# Mutating a nanobody against serine hydroxymethyltransferase

The starting design is a 114-residue nanobody that sits mainly on loops of serine hydroxymethyltransferase from *Salinisphaera hydrothermalis*.

Target sequence: MPTMSQASSTQHAAAAARLVRTPPEQADRIDLRGPRRLPASTGACPIALAHAMRRLLNGRALDTLSIEDADHRFILMTPHQAADVRRTVARFADIGLDLRGDLSSRGLIIDATLIARRGFDATAARQLASVIADMLEMAGDDAIAVRARRQVRALCERFRQMQGVWVRDGS

Starting nanobody: QVQLVESGGGLVQVGGSLRLSCVVSGSLEDKSLLGWYRQAPGKRREMVADILSSGNTNYAGSVKGRFTISRDNAKKTSYLQMNNVKPEDTGVYYCRLIQRKEYWGQGTQVTVSS

Folding the sequences together gives this model.
Amino acid sequence: MPTMSQASSTQHAAAAARLVRTPPEQADRIDLRGPRRLPASTGACPIALAHAMRRLLNGRALDTLSIEDADHRFILMTPHQAADVRRTVARFADIGLDLRGDLSSRGLIIDATLIARRGFDATAARQLASVIADMLEMAGDDAIAVRARRQVRALCERFRQMQGVWVRDGS
Amino acid sequence: QVQLVESGGGLVQVGGSLRLSCVVSGSLEDKSLLGWYRQAPGKRREMVADILSSGNTNYAGSVKGRFTISRDNAKKTSYLQMNNVKPEDTGVYYCRLIQRKEYWGQGTQVTVSS
């Protein structure tokens, strides 16, 4: 049997994922913490998605800071005191967004690697950034959190590229 | 290389005022966070105030209403105006910069005397 070329491995991997669905604990969540293993390289797509998110957040008057040698991630400054960063991370976890706080900068670290692997395009990344902005601008508003949870779930359903298309976690 | 140089520390009477300056030597990026921290003897270093390049500010509760942070991006300088100072404001004040990585100044002593 002829082997598949190296150039088509990514496309074949995405197509084959239809055999195994995303694990249930990840089905309705979006991971913005990034991969736990050091990546071999950072592709252009995570960088483009990070830039799209930053552009939207800055347009909402939220400040972002660059991170040295990590253009696929950035720090989103919260409008709250540093002590509130842990509470803010917990509020995002409640709506299905997993991200890390950086208490020393009173910011949130956002890494676009895993949403890029999930198949987000720039429009979806901007939609996610808008949800994040809403959560920060209207902290403590339960109606906003309920709406945000629905928006996150809808993004998760739209971007289940690993479910039904490719075998999950063979990398 | 980026360096931070604080100045303006010294002795000040309770209820008085003092202005600290921090000059950034080297490049200051458009998106950056400048801040002031302080450390009293035997205590942990604590945030006093910080300011983003956009002008957005944040203050520790203990200094809110008495201290004002500002920055002049053209002069690459951060200022901490300390008004109505109290004995608990005594300590070493450090300038901090976050832009791609974190930088600290050497510190300047502020002593509030009664």

Residues are numbered sequentially along each chain, not by an antibody convention. All structures are computer models, and every effect on binding is predicted from them rather than measured.

All three binding loops (CDRs) meet the target. In CDR1, L33 rests on target M77 and S105. In CDR2, D50 forms a salt bridge with target R106, N58 lies against that arginine, L52 covers target D63 and M77, and S54 hydrogen-bonds to D63. In CDR3, R96 hydrogen-bonds to target S104, as does framework Y37, while I98 contacts target L65 and S105. Binder R100 runs along target S66 and E68 and pairs its charge with D71.

Each variant mutates the baseline, the best binder so far, and is compared with it.

## L33→R, D50→E, S54→L and Y59→R

Carrying these mutations, the binder is predicted to bind less well than the baseline. No reliable pose emerges, so the old contacts are the only guide. Arginine brings charge beside hydrophobic target M77, glutamate lengthens the partner of target R106, and leucine lacks the hydroxyl that S54 offers target D63. Binder Y59 has no stable contact to lose.

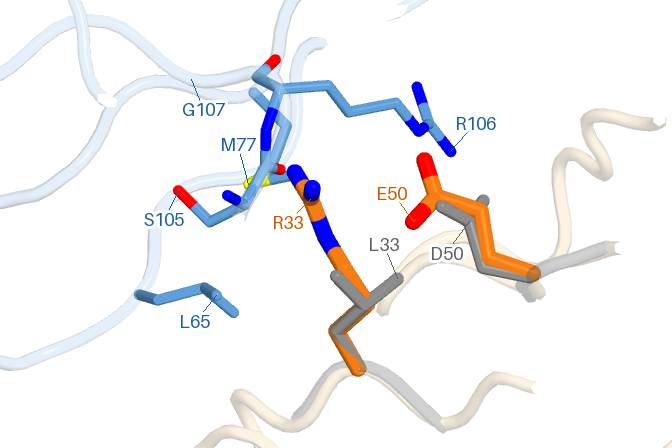
L33→R and D50→E are overlaid on the earlier pose near target M77, S105 and R106, with old side chains gray, new ones orange and target residues blue. Throughout, dashed lines are the polar contacts of just the one model drawn; some don't hold up in repeat predictions, and the text doesn't count them.

## L34→M and I98→F

Once L34→M and I98→F are introduced, predicted binding becomes tighter. In CDR3, F98 keeps the contact with target L65 and exchanges polar S105 for I75, a hydrophobic strand residue suited to an aromatic ring. Binder K101 gains packing against target E68, while R96 loses its packing against target S104. Position 34 has no consistent contact before or after, although its contribution cannot be separated. This variant becomes the baseline.

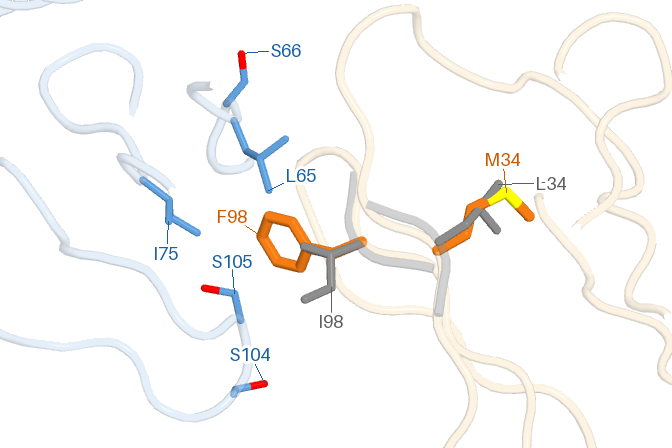
I98→F and L34→M are shown with target L65, I75 and S105.

## D50→M and N56→I

For D50→M with N56→I, predicted affinity is sharply down, and the binder cannot be placed with confidence. Both CDR2 mutations replace polar groups with hydrophobic ones. N56 only grazes target D63, but methionine cannot reproduce the salt bridge from D50 to target R106, a plausible cost.

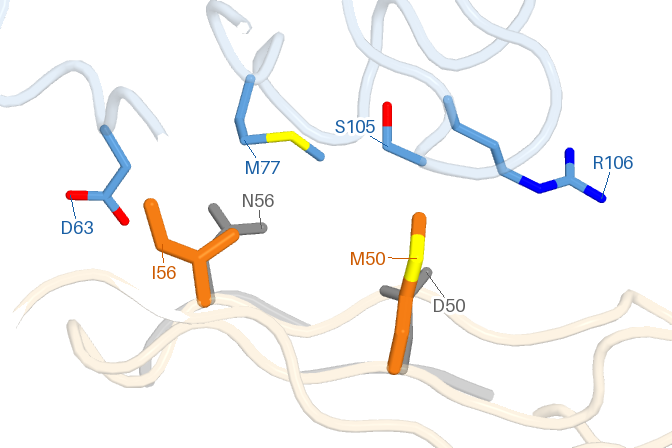
D50→M and N56→I are shown with target D63, M77 and R106.

## K31→L and R96→S

With K31→L and R96→S, modelled binding is greatly impaired relative to the baseline. L31 brushes target T64 and L65 as lysine does, and just reaches target R54. Short S96 loses the hydrogen bonds that arginine makes to target S104. That is the clearest structural change, though the mutations are not tested apart.

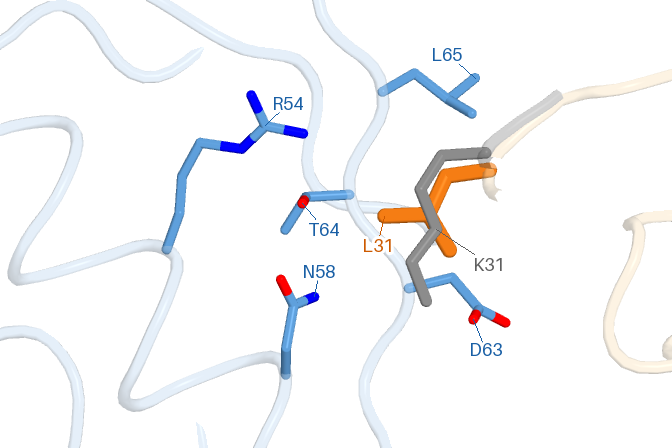
K31→L is shown with target R54, T64 and L65.

## S32→G, L33→I, L52→M and R100→Q

Once these mutations are made, the nanobody becomes a much weaker binder in prediction, with no dependable pose. Neutral glutamine cannot keep the salt bridge to target D71. Both leucines against target M77 also change shape, and glycine may loosen CDR1.

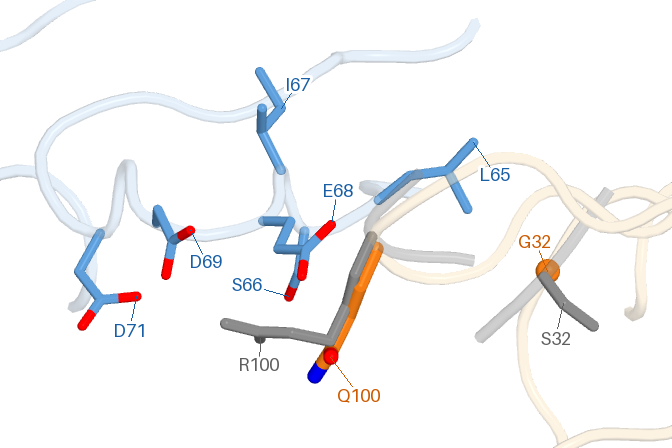
R100→Q and S32→G are shown with target L65, S66, E68 and D71.

## L52→A, T57→F, R96→W and R100→L

Computed affinity falls steeply for this combination, and its placement is uncertain. Binder T57 has no regular target partner, but the other positions do. Alanine offers less surface to target M77, while tryptophan and leucine replace the arginines that make polar contacts with target S104 and D71.

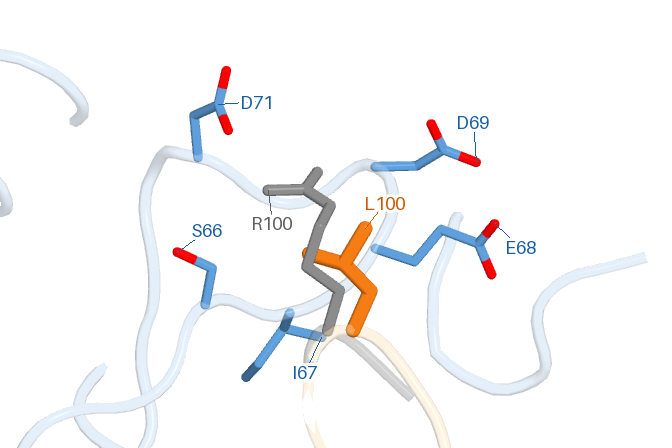
R100→L is shown with target S66, E68 and D71.

## K31→L, S32→L, N56→D and R100→H

Carrying this set, the binder is expected to bind far less well than the baseline. Its pose is unresolved. Positions 31, 32 and 56 start with only glancing contacts, although aspartate at 56 might repel target D63. Histidine, shorter than arginine and mostly neutral, is an unlikely salt-bridge partner for target D71.

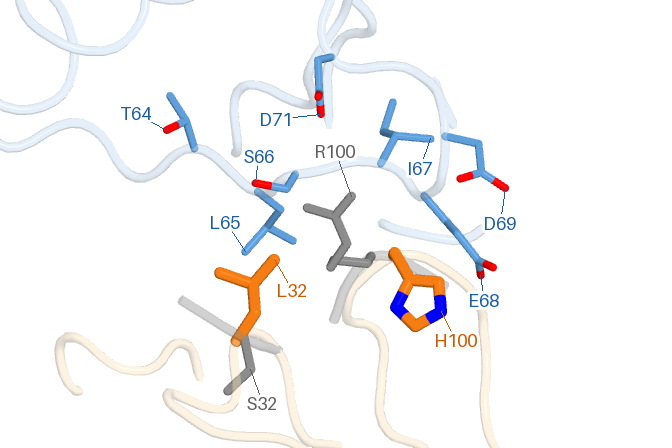
R100→H and S32→L are overlaid on the earlier pose near target L65, E68 and D71.

## L33→E and D50→Y

With L33→E and D50→Y in place, predicted binding becomes far weaker, and no convincing pose is found. The pair puts a carboxylate where leucine meets target M77 and removes one facing target R106. Both changes seem to oppose the local chemistry.

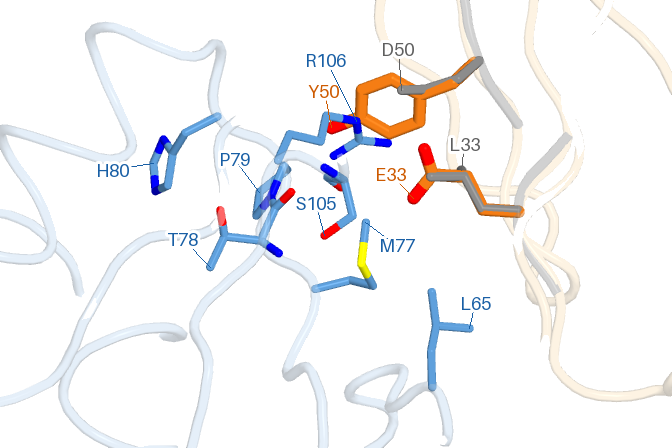
L33→E and D50→Y are overlaid on the earlier pose near target M77, H80 and R106.

## S32→I, N56→R, Y59→E and R96→T

The affinity prediction for these mutations is far down, without a trustworthy structure to explain it. Threonine is probably too short to replace arginine in bonding to target S104. The other mutations add bulk or charge at positions with little or no previous contact.

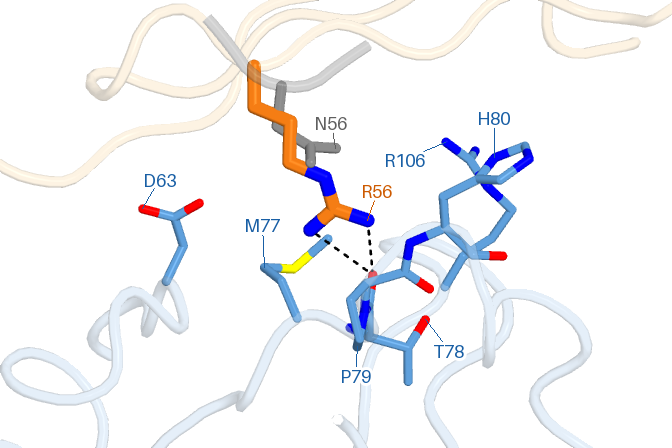
N56→R is shown with target D63, P79, H80 and R106.

## L52→I and E102→D

Carrying L52→I and E102→D, the binder improves on the baseline in predicted binding. I52 retains contact with target D63 and M77, while the shorter D102 in CDR3 gives up a hydrogen bond to target S104. These local changes do not explain the gain.

Elsewhere, binder K31 gains a salt bridge to target D63, N56 a backbone hydrogen bond with target R106, and R96 renewed packing against target S104, suggesting a subtle resettling. Both mutations enter the baseline.

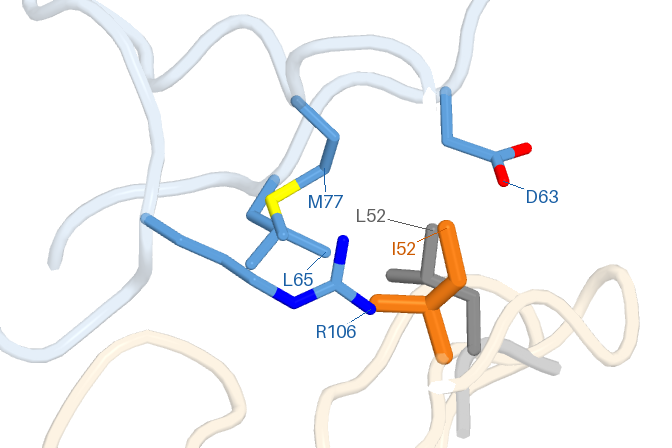
L52→I is shown with target D63, L65, M77 and R106.

## D50→L, I52→A, N56→R and K101→R

Once these mutations are introduced, modelled binding weakens greatly and the pose becomes unreliable. Leucine removes the charge facing target R106, and arginine at 56 could repel that residue, to which N56 now hydrogen-bonds. Alanine trims the side chain covering target M77, whereas R101 preserves the charge facing target E68.

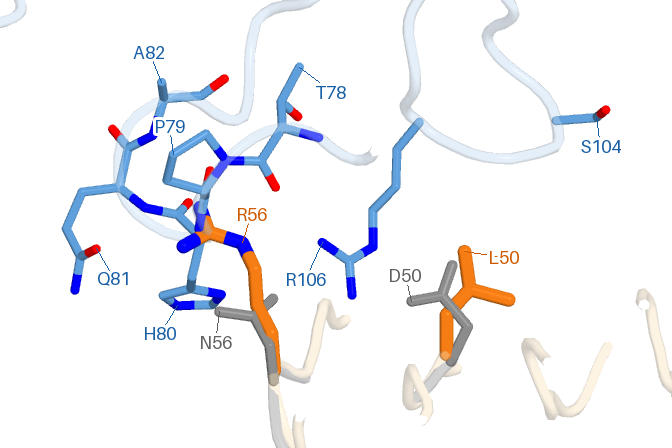
N56→R and D50→L are overlaid on the earlier pose near target P79, H80 and R106.

## L33→I, D50→Y, I52→V and N58→M

Predicted affinity drops heavily with this set, leaving no well-defined pose. Binder D50 and N58 both contact target R106, and neither replacement can balance its charge. The subtler mutations at 33 and 52 may disturb packing against target S105 and M77.

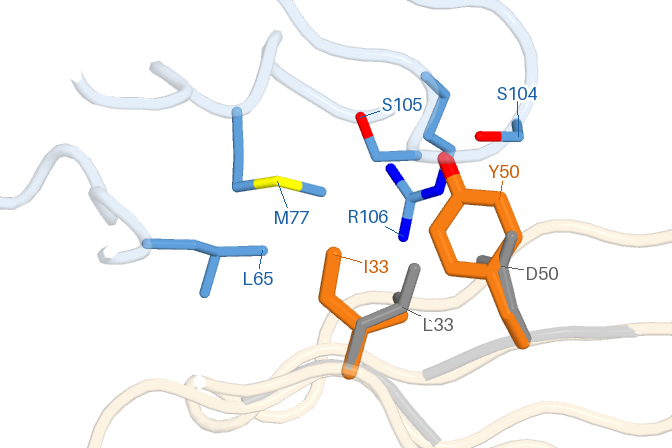
L33→I and D50→Y are overlaid on the earlier pose near target M77, S105 and R106.

## L33→R and F98→I

Bearing L33→R and F98→I, the binder is severely impaired in computed binding and has no secure placement. Restoring isoleucine probably forfeits the ring's contact with target I75, while arginine puts a long, charged chain where leucine fits against target S105.

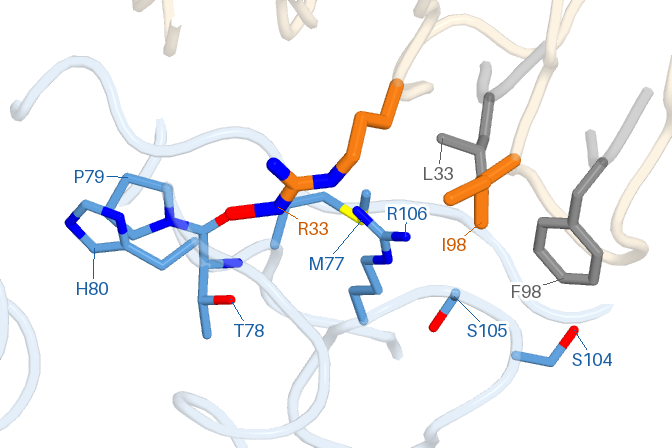
L33→R and F98→I are shown with target M77, S104, S105 and R106.

## S32→M and F98→L

After S32→M and F98→L, the nanobody is predicted to be a weaker binder. M32, like serine, only skims target L65. L98 contacts target L65 and S105, as the original isoleucine does, and loses I75. Binder S54 gains a backbone hydrogen bond with target D63, apparently too little to compensate. The baseline keeps S32 and F98.

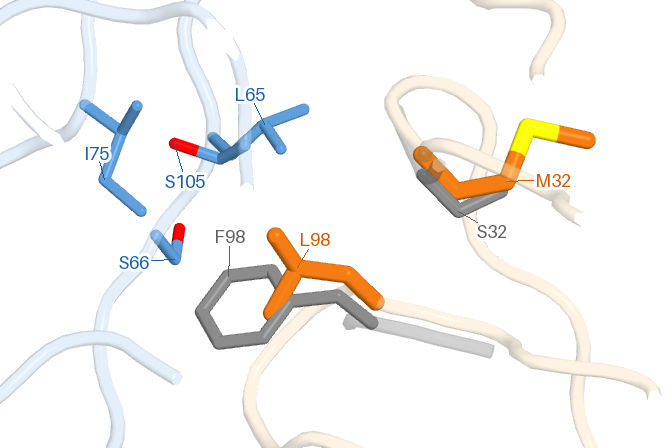
F98→L and S32→M are shown with target L65, I75 and S105.

## K31→Y, I52→L, S54→T and K101→R

Predicted affinity is up for this combination. Y31 trades the salt bridge with target D63 for packing against D63 and the target's helix residue N58. Restored L52 adds target R106 to its contacts with D63 and M77. T54 keeps a hydrogen bond to target D63 and adds packing and a backbone hydrogen bond, consistent with a retained hydroxyl and an extra methyl group. R101 maintains the salt bridge to target E68.

Binder S53 also gains a backbone hydrogen bond with D63, while L33 and R96 lose packing against target S105 and S104, respectively. A closer fit around D63 may explain the improvement, but no mutation is isolated. All four join the baseline.

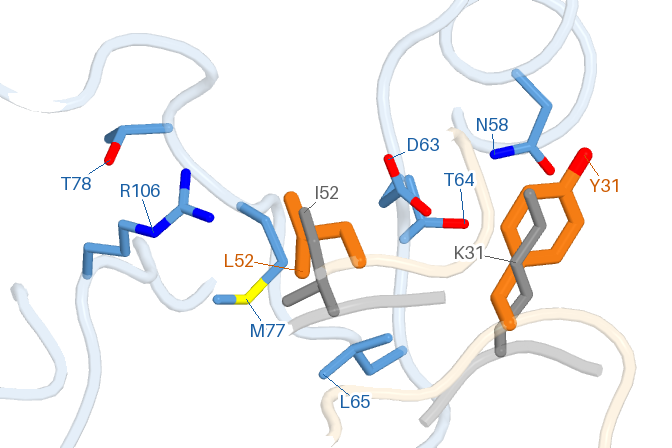
I52→L and K31→Y are shown with target N58, D63, M77 and R106.

## Y31→F and R96→Y

Carrying Y31→F and R96→Y, the binder falls far below the baseline in predicted binding, and its pose is in doubt. Phenylalanine removes a hydroxyl near target N58 and D63. Tyrosine at 96 replaces the flexible, charged partner of the target S104 backbone with a rigid ring. Either change could contribute.

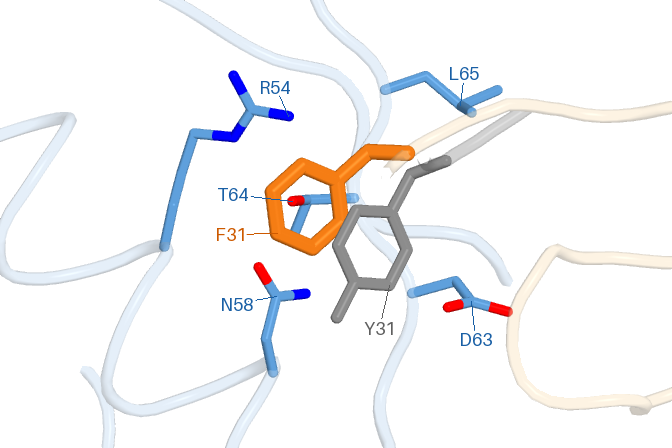
Y31→F is shown with target R54, N58 and D63.

## The resulting design and what the target favors

The best design carries K31→Y, L34→M, S54→T, I98→F, K101→R and E102→D. It is predicted to bind far better than the start, and its interface is modelled with confidence.

Final sequence: QVQLVESGGGLVQVGGSLRLSCVVSGSLEDYSLMGWYRQAPGKRREMVADILSTGNTNYAGSVKGRFTISRDNAKKTSYLQMNNVKPEDTGVYYCRLFQRRDYWGQGTQVTVSS

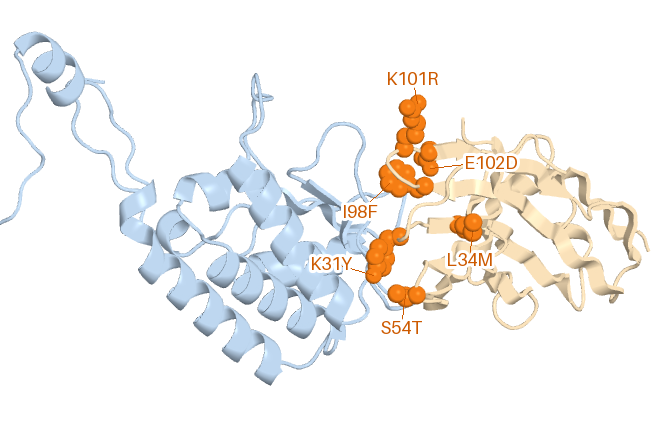
The whole complex shows the target in pale blue, the binder in pale orange and side chains that differ from the start as orange spheres.

The predictions favor complementary charges around a hydrophobic patch. Binder D50 pairs with target R106, R100 with target D71, and lysine or arginine at 101 with target E68. R100 also bonds backbone to backbone with target S66 and E68, and R96 reaches the backbone of target S104. On the patch, L33 and leucine or isoleucine at 52 cover target M77, while aromatic F98 spans target L65 and I75. Around target D63, the favored combination is tyrosine at 31 and a small, hydroxyl-bearing threonine at 54.

The predictions argue against replacing D50, R96 or R100, putting charge or isoleucine at 33, shrinking residue 52, or exchanging F98 for an aliphatic side chain. Every variant with such a change fares worse, though always alongside other mutations, so each positional preference remains an inference.